Substitutions in a minibinder against a Serratia fonticola winged helix-turn-helix protein

The target was a winged helix-turn-helix domain-containing protein from Serratia fonticola.

Target sequence: MVGYYLIDKKIVYNNDHGEILNLNEPEVKVKLSNPAAKCLQKLIDADHQIVSPDELIDDIWGQKGVIVGTNTLYQHIYILRKHLCSLGLDKNIIKTTPRSGFNIPQEFTIEPFQDEVEYVKQEDHQKQQQQVEEQPALAINASPPPKKQLIKKK

Starting binder sequence: SEEEKKKLVNEALSYMYQYAYVIDDEDAMKEEIGEEVLKRIYKLIKKLEKKGYLGELKSDLFKKFRKQVKKVYKKYLQ

This is the structural model for those sequences.
């Protein structure tokens, strides 16, 4: 499944391709370097919690057996911030906490983003019209709104 | 001392890259960096100046960072 994230309701991050764009100008895409994209993904996965420099280095380079210093990481953080800000995000989108690390502050929402939600809604609507049993509400599976994402978009 | 120079220069660059996002906002610099780390950065810059190690730190970004650290230090910590 292709993974997309909506950051601060403004920027779409395509995890599979390491690309970011602004919803209002989708033709302008920025391709992140692999280290910058992995950094962004790690910060997203941390759910607004602080990630230490050592954790970031290990995730980005440690699995490849490449040894880098913290200065290399900090250069990629600087570049990542510039790209995010160039597309309209707040300068504080990635916060530094001294001696602790980096995070995306809680005030900037991060949500899964899917283009194909509309197809699932159409399928759910058709199935809801079949109520022939008088049994308790469980028989309907109560239209709990399972927004299933069954469709790969084009 | 060439080793010392590289170490101190890299440390200054690390602080610069970590905090460049607040470089234009003196109150934000004080709040985001904090007094303890700001004093450490200030002392590091003064040491680089005293030892003449600033030759490799001529970027416009570093010059601005240096000026802003001194300004914030003088305003809030002196």
């Amino acid at each position: 499944m292709v993974g997309y994230y909506l950051i601060d309701k403004k920027i779409v991050y395509n995890n599979d391709h390491g690309e970011i764009l602004n919803l209002n100008e989708p033709e302008v895409k920025v391709k992140l370097s692999n280290p910058a994209a992995k950094c962004l993904q790690k910060l997203i996965d941390a759910d607004h919690q602080i990630v230490s420099p050592d954790e970031l280095i290990d995730d980005i380079w440690g699995q490849k057996g490449v040894i880098v210093g913290t200065n290399t990481l900090y250069q990629h953080i600087y570049i990542l911030r510039k790209h995010l800000c160039s597309l309209g995000l707040d300068k504080n989108i990635i916060k530094t906490t001294p001696r602790s690390g980096f995070n995306i502050p809680q005030e900037f929402t991060i949500e899964p983003f899917q283009d194909e939600v509309e197809y699932v809604k159409q399928e759910d609507h058709q199935k809801q019209q079949q109520q022939v049993e008088e049994q308790p509400a469980l028989a309907i599976n109560a239209s709990p709104p399972p927004k299933k994402q069954l469709i790969k978009k084009k | 001392s060439e080793e010392e120079k590289k170490k101190l220069v890299n440390e200054a660059l690390s602080y610069m890259y970590q905090y460049a996002y607040v470089i234009d906002d003196e109150d934000a610099m004080k709040e985001e960096i904090g007094e303890e780390v700001l004093k450490r950065i200030y002392k590091l810059i003064k040491k680089l100046e005293k030892k003449g190690y600033l030759g490799e730190l001529k970027s416009d970004l570093f010059k601005k960072f240096r000026k802003q650290v001194k300004k914030v230090y003088k305003k809030y910590l002196q």

Every structure and outcome described here came from computational prediction, and none was measured at the bench.

Trial 1 introduced p.Ser14Gly into the binder's first helix, and predicted affinity increased greatly. Ser14 had hydrogen-bonded to target Asn71 and rested against target Tyr74, whereas glycine only grazed them. Removing the side chain may have let the helix settle more comfortably against the target, outweighing the lost hydrogen bond. This variant became the baseline.

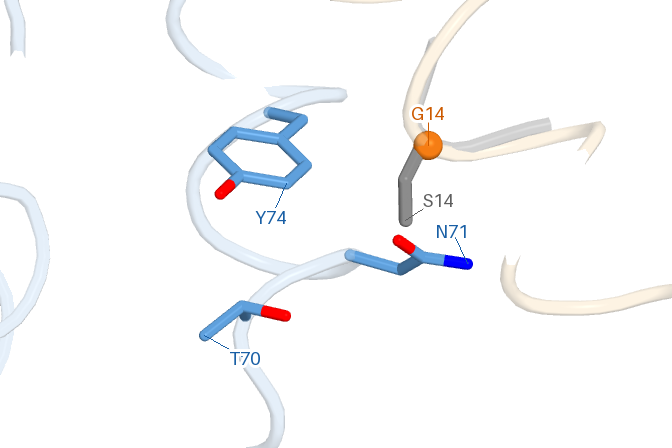
Binder p.Ser14Gly beside target Thr70, Asn71 and Tyr74, with the old side chain in gray, the new in orange and target residues in blue. In every panel, a dashed line is a polar contact in that particular model; the text counts only contacts that most of the models share.

Trial 2, p.Ala20Ser, gave a large predicted loss. In the loop after the binder's first helix, alanine and serine both lay against target Tyr78. Since the contact survived, the cost may have come from placing a hydroxyl, which prefers water or a hydrogen-bond partner, against an aromatic ring.

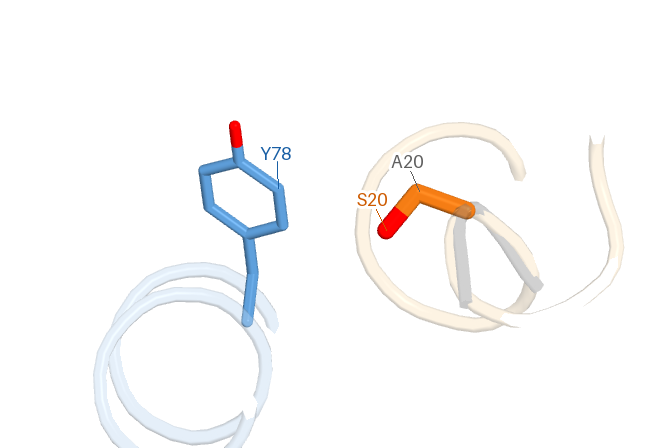
Binder p.Ala20Ser beside target Tyr78.

In trial 3, p.Gln18Phe was predicted to be strongly deleterious. Gln18, in the binder's first helix, had fitted against target Tyr74 and Phe102 and made backbone hydrogen bonds to target Arg81 and Thr96. With phenylalanine, the binder could not be placed reliably, suggesting that a rigid ring did not suit this closely fitted site.

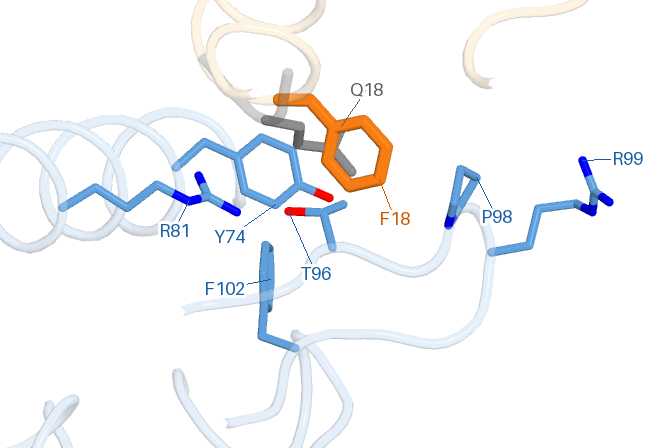
Binder p.Gln18Phe among target Tyr74, Arg81, Thr96, Pro98, Arg99 and Phe102.

Trial 4 combined p.Tyr21Phe + p.Glu36Ala, and predicted affinity decreased sharply. The binder's loop residue Tyr21 had touched target Arg81, Asn92, Lys95 and Thr96 and hydrogen-bonded to the Thr96 backbone. Phenylalanine, lacking the hydroxyl, kept only the packing against Thr96. In the binder's third helix, alanine removed the salt bridge from Glu36 to target Arg99. This trial alone could not apportion the loss.

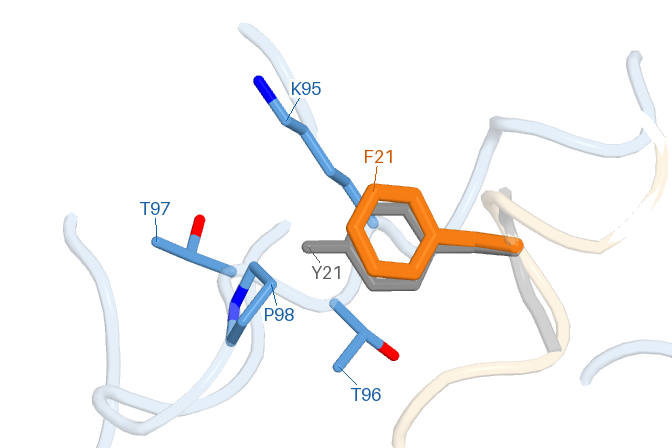
Binder p.Tyr21Phe near target Lys95, Thr96, Thr97 and Pro98, with the old binder overlaid on the new pose.

Trial 5 tested p.Tyr19Lys and produced a large predicted loss. Tyr19, at the end of the binder's first helix, had leaned on target Thr96, and the lysine variant had no dependable docked arrangement. A flexible, charged chain was probably a poor replacement for the ring's broad packing surface.

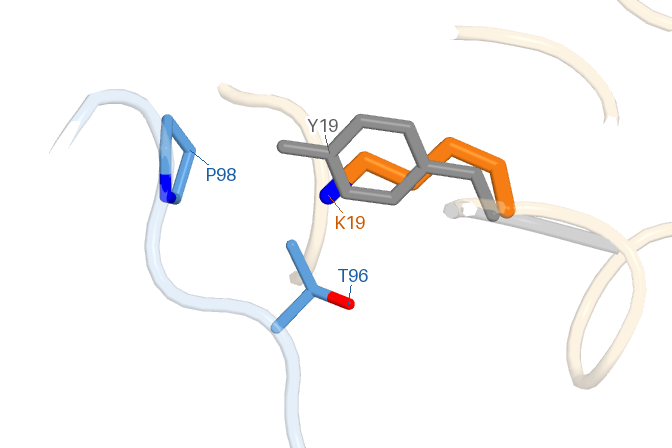
Binder p.Tyr19Lys, overlaid on the earlier pose, near target Thr96 and Pro98.

With p.Val37Lys in trial 6, predicted affinity fell steeply. Val37, in the binder's third helix, had only brushed target Pro98, yet lysine left the binding mode uncertain. Repulsion from the nearby, positively charged target Arg99 was a plausible cause.

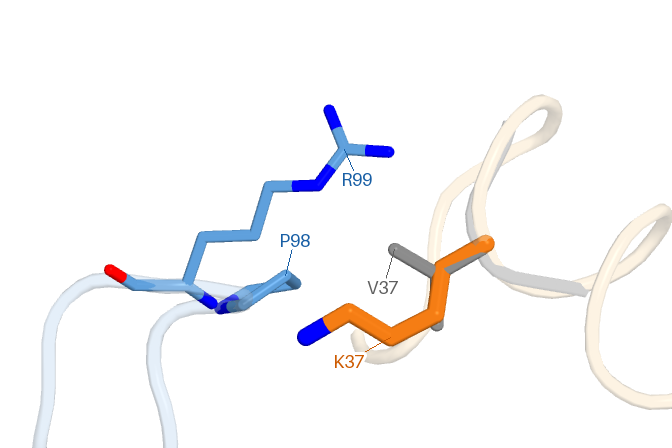
Binder p.Val37Lys, overlaid on the earlier pose, near target Pro98 and Arg99.

Trial 7, p.Leu13Tyr + p.Arg40Tyr, was predicted to be deleterious. Position 13 in the binder's first helix skimmed target Asn71 before and after, while position 40 in its third helix had no lasting target contact in either form. The contacts did not explain the loss.

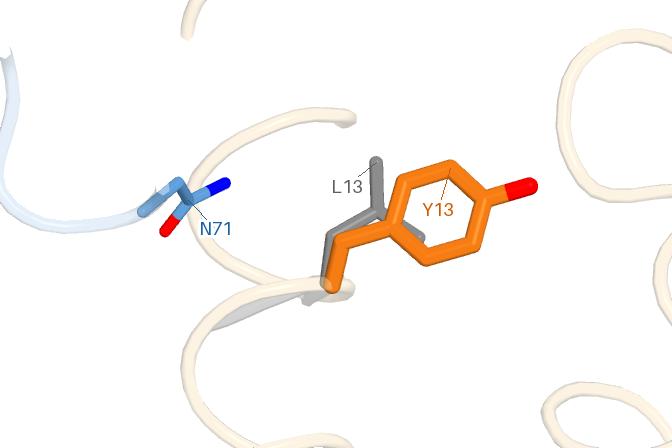
Binder p.Leu13Tyr beside target Asn71.

In trial 8, p.Tyr17Asp caused a large predicted loss. Tyr17, in the binder's first helix, had nestled against Tyr74, Gln75 and Tyr78 on a target helix. No trustworthy pose emerged with aspartate, whose short, charged side chain presumably could not cover this largely aromatic patch.

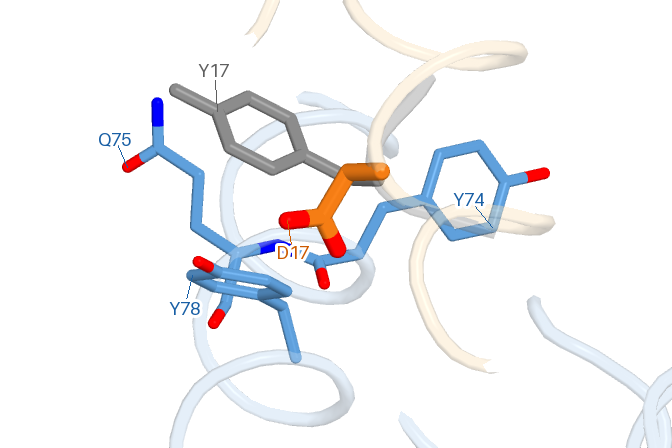
Binder p.Tyr17Asp, overlaid on the earlier pose, near target Tyr74, Gln75 and Tyr78.

Trial 9 paired p.Ala20Val + p.Tyr21Trp in the binder's loop, and predicted affinity decreased greatly. Valine still met target Tyr78. Tryptophan retained tyrosine's packing partners and reached target Lys91, but hydrogen-bonded to target Asn92 in place of the Thr96 backbone. Either the lost backbone bond or the added bulk at these positions could have been responsible, and broader contact did not make up for it.

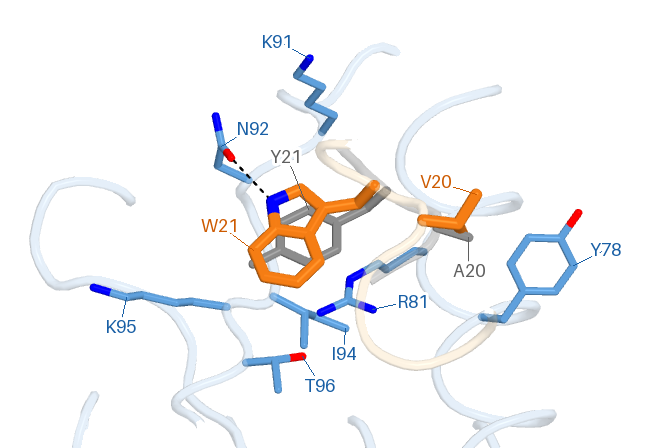
Binder p.Ala20Val + p.Tyr21Trp among target Tyr78, Arg81, Lys91, Asn92, Ile94, Lys95 and Thr96.

Trial 10, p.Glu32Asp, brought a predicted gain. In the binder's second helix, glutamate had lightly touched target Lys95, Thr96 and Pro98, and aspartate added an equally faint contact with target Asn92. The shorter acid may have fitted better while preserving the charge, although such marginal contacts offered little explanation. Asp32 joined Gly14 in the baseline.

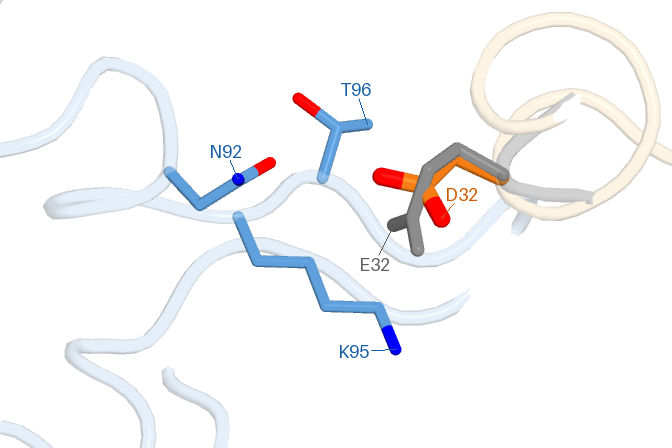
Binder p.Glu32Asp near target Asn92, Lys95 and Thr96, with the old binder overlaid on the new pose.

In trial 11, p.Gly14Asp was predicted to be highly deleterious. Binder Gly14 had sat just within reach of target Asn71 and Tyr74, and with aspartate the complex could not be modelled convincingly. Together with the preference for glycine over serine, this suggested that there was little room here for a polar side chain.

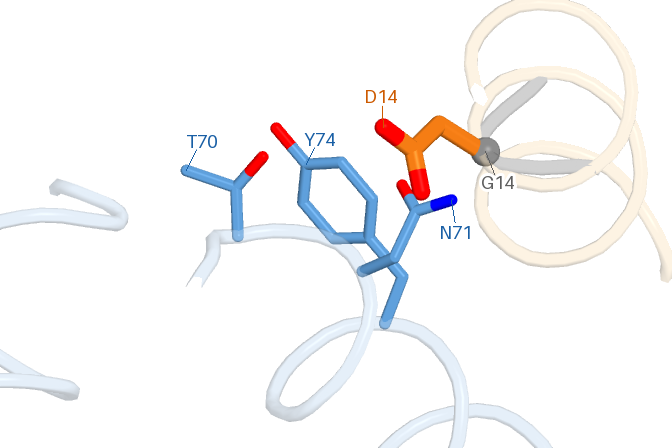
Binder p.Gly14Asp, overlaid on the earlier pose, near target Thr70, Asn71 and Tyr74.

Trial 12, p.Lys7Arg, was predicted to be neutral. Neither residue engaged the target consistently from this site early in the binder's first helix, and the positive charge was conserved. The baseline kept lysine.

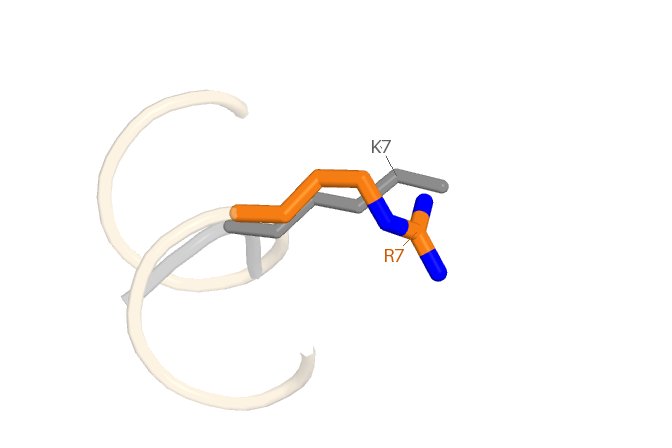
Binder p.Lys7Arg, with no target residue close enough to draw.

Trial 13 made p.Asp60Glu and left predicted affinity essentially unchanged. Lengthening this acid in the binder's fourth helix created no persistent target contact, just as there had been none before. The substitution was not carried forward.

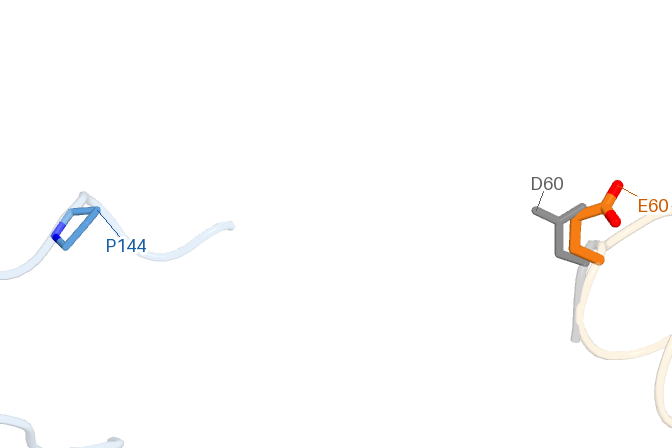
Binder p.Asp60Glu with target Pro144.

Trial 14, p.Gln18Tyr + p.Glu36Ala, led to a large predicted loss. Binder Tyr18 lay against target Tyr74, Thr96 and Phe102, but the backbone hydrogen bonds to target Arg81 and Thr96 disappeared, as did the salt bridge from position 36 to target Arg99. The binder also shifted, separating its Tyr19 from target Thr96 and its Tyr21 from target Asn92 and Lys95. Disruption by a ring at position 18 would agree with trial 3, though the substitutions were not separated here.

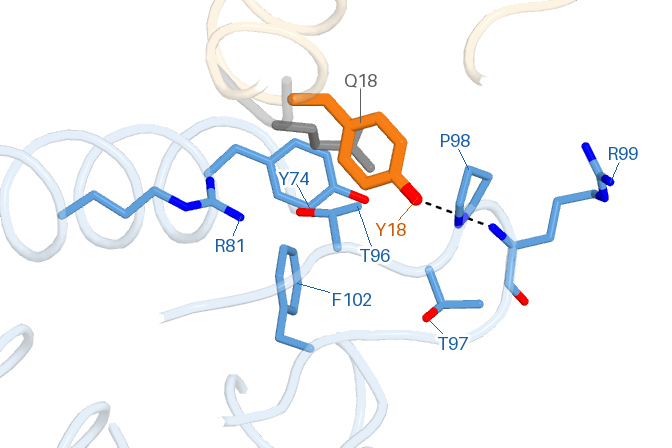
Binder p.Gln18Tyr among target Tyr74, Arg81, Thr96, Thr97, Pro98, Arg99 and Phe102.

In trial 15, p.Glu36Asp was predicted to be neutral, and the baseline kept glutamate. The shorter side chain gave up the salt bridge to target Arg99 at no evident cost. That bridge therefore seemed dispensable, pointing toward binder positions 21 and 18 as the likelier sources of loss in trials 4 and 14, although Ala36 was never tested alone.

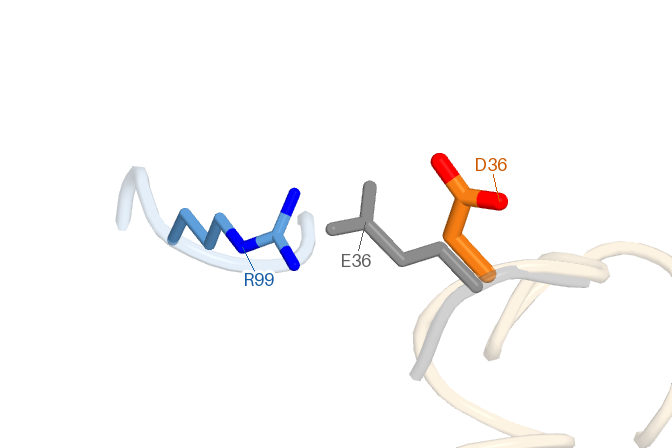
Binder p.Glu36Asp beside target Arg99.

Trial 16 introduced p.Met16Ser, and predicted affinity dropped sharply. Met16, in the binder's first helix, had no sustained contact with the target, yet the serine variant lacked a well-defined pose. Interface contacts did not account for this, but methionine may have supported the binder's own hydrophobic core.

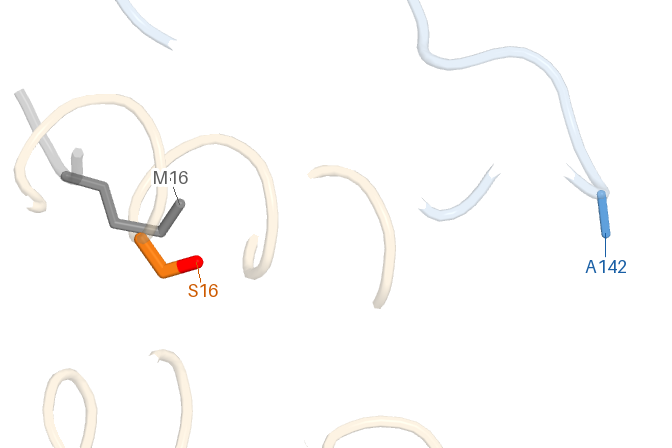
Binder p.Met16Ser with target Ala142.

Trial 17, p.Ala20Ile + p.Val22Tyr, was predicted to be strongly deleterious. In the binder's loop, Ala20 had rested on target Tyr78 and Val22 had grazed target Asn92. With both enlarged, the binder's placement became unreliable. Crowding was a reasonable guess, but it could not be assigned to either substitution.

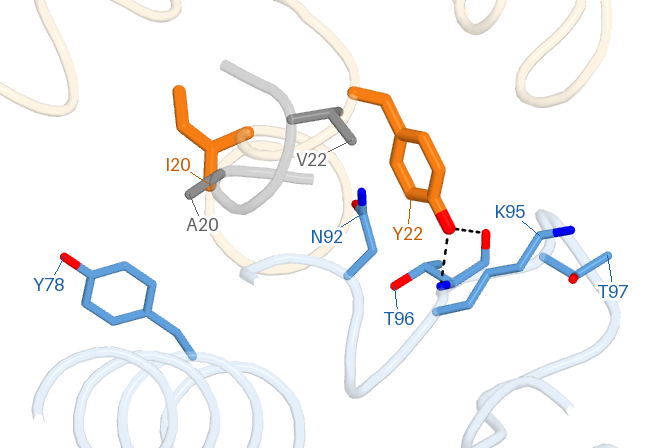
Binder p.Ala20Ile + p.Val22Tyr near target Tyr78, Asn92, Lys95, Thr96 and Thr97.

Trial 18 combined p.Ala28Gln + p.Val37Glu, and predicted affinity increased. In the binder's second helix, Gln28 formed hydrogen bonds to target Lys91 and Asn92, where alanine had made no stable contact. Binder Glu37 kept the packing against target Pro98 that valine showed in this baseline, and added packing and a salt bridge with target Arg99. Binder Tyr21, meanwhile, lost touch with target Asn92. The contrast with lysine at position 37 suggested charge complementarity, but either substitution could have supplied the gain. Both entered the baseline.

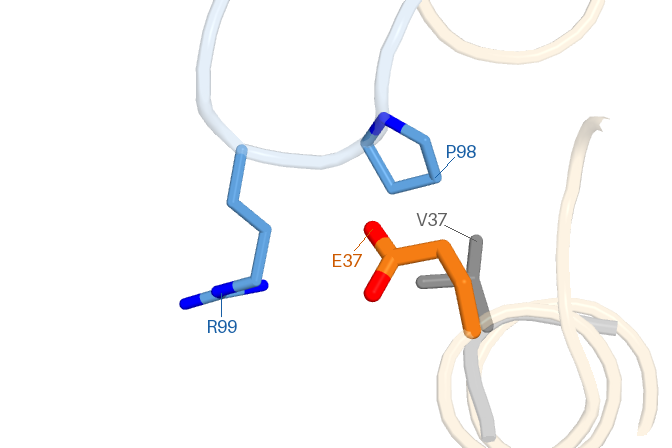
Binder p.Val37Glu beside target Pro98 and Arg99.

In trial 19, p.Tyr17Arg + p.Leu61Ile gave a large predicted loss. Binder Tyr17 had covered target Tyr74, Gln75 and Tyr78, with Leu61 from the binder's fourth helix also meeting Tyr78. The variant docked differently, with Arg17 only skimming target Asn71 and Ile61 holding no regular contact. Losing the ring probably mattered, as in trial 8, but isoleucine may have contributed.

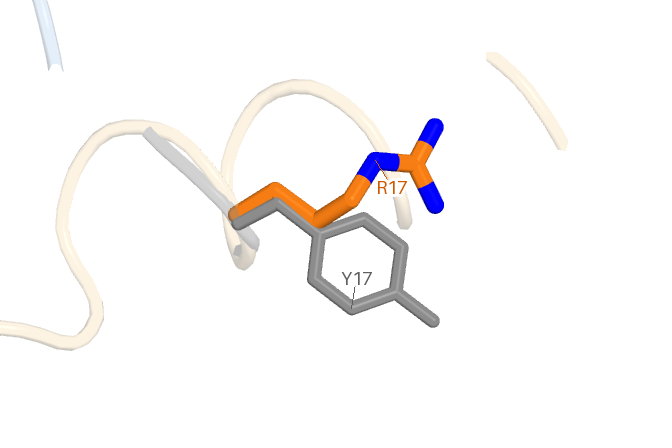
Binder p.Tyr17Arg, with the old binder overlaid on the new pose and no target residue close enough to draw.

The best design overall came from trial 18 and carried p.Ser14Gly + p.Ala28Gln + p.Glu32Asp + p.Val37Glu. It showed a large predicted gain over the starting binder, and its interface was modelled with confidence.

Final binder sequence: SEEEKKKLVNEALGYMYQYAYVIDDEDQMKEDIGEEELKRIYKLIKKLEKKGYLGELKSDLFKKFRKQVKKVYKKYLQ

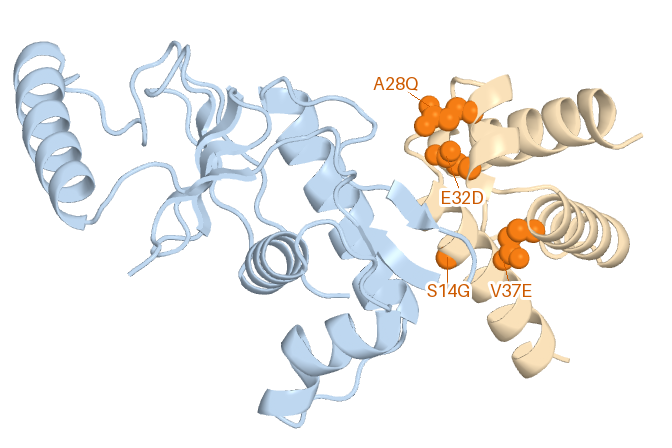
The whole final complex, with the target in pale blue, the binder in pale orange and side chains that differ from the start as orange spheres.

Against this target, the predictions favored an interface built on the binder's first helix and the following loop. The target helix bearing Tyr74 and Tyr78 was best met by an aromatic Tyr17 and a small, nonpolar Ala20, with Leu61 alongside and glycine at binder position 14. Around target Arg81 and Thr96, the preferred binder residues were Gln18 with its backbone hydrogen bonds, Tyr19 for packing, and Tyr21 with its hydrogen bond to the target backbone.

Toward the edges, the predictions favored a short acid at binder position 32 and, as a pair, a polar Gln28 facing target Lys91 and Asn92 and an acidic Glu37 facing target Arg99. They also favored keeping binder Met16, and tolerated conservative changes at positions 7, 36 and 60. The binder residues they argued against were serine or aspartate at 14, charged residues at 17, aromatic rings at 18, lysine at 19 or 37, and serine at 16 or 20, with more tentative warnings against bulk at 20 and replacing the tyrosine at 21.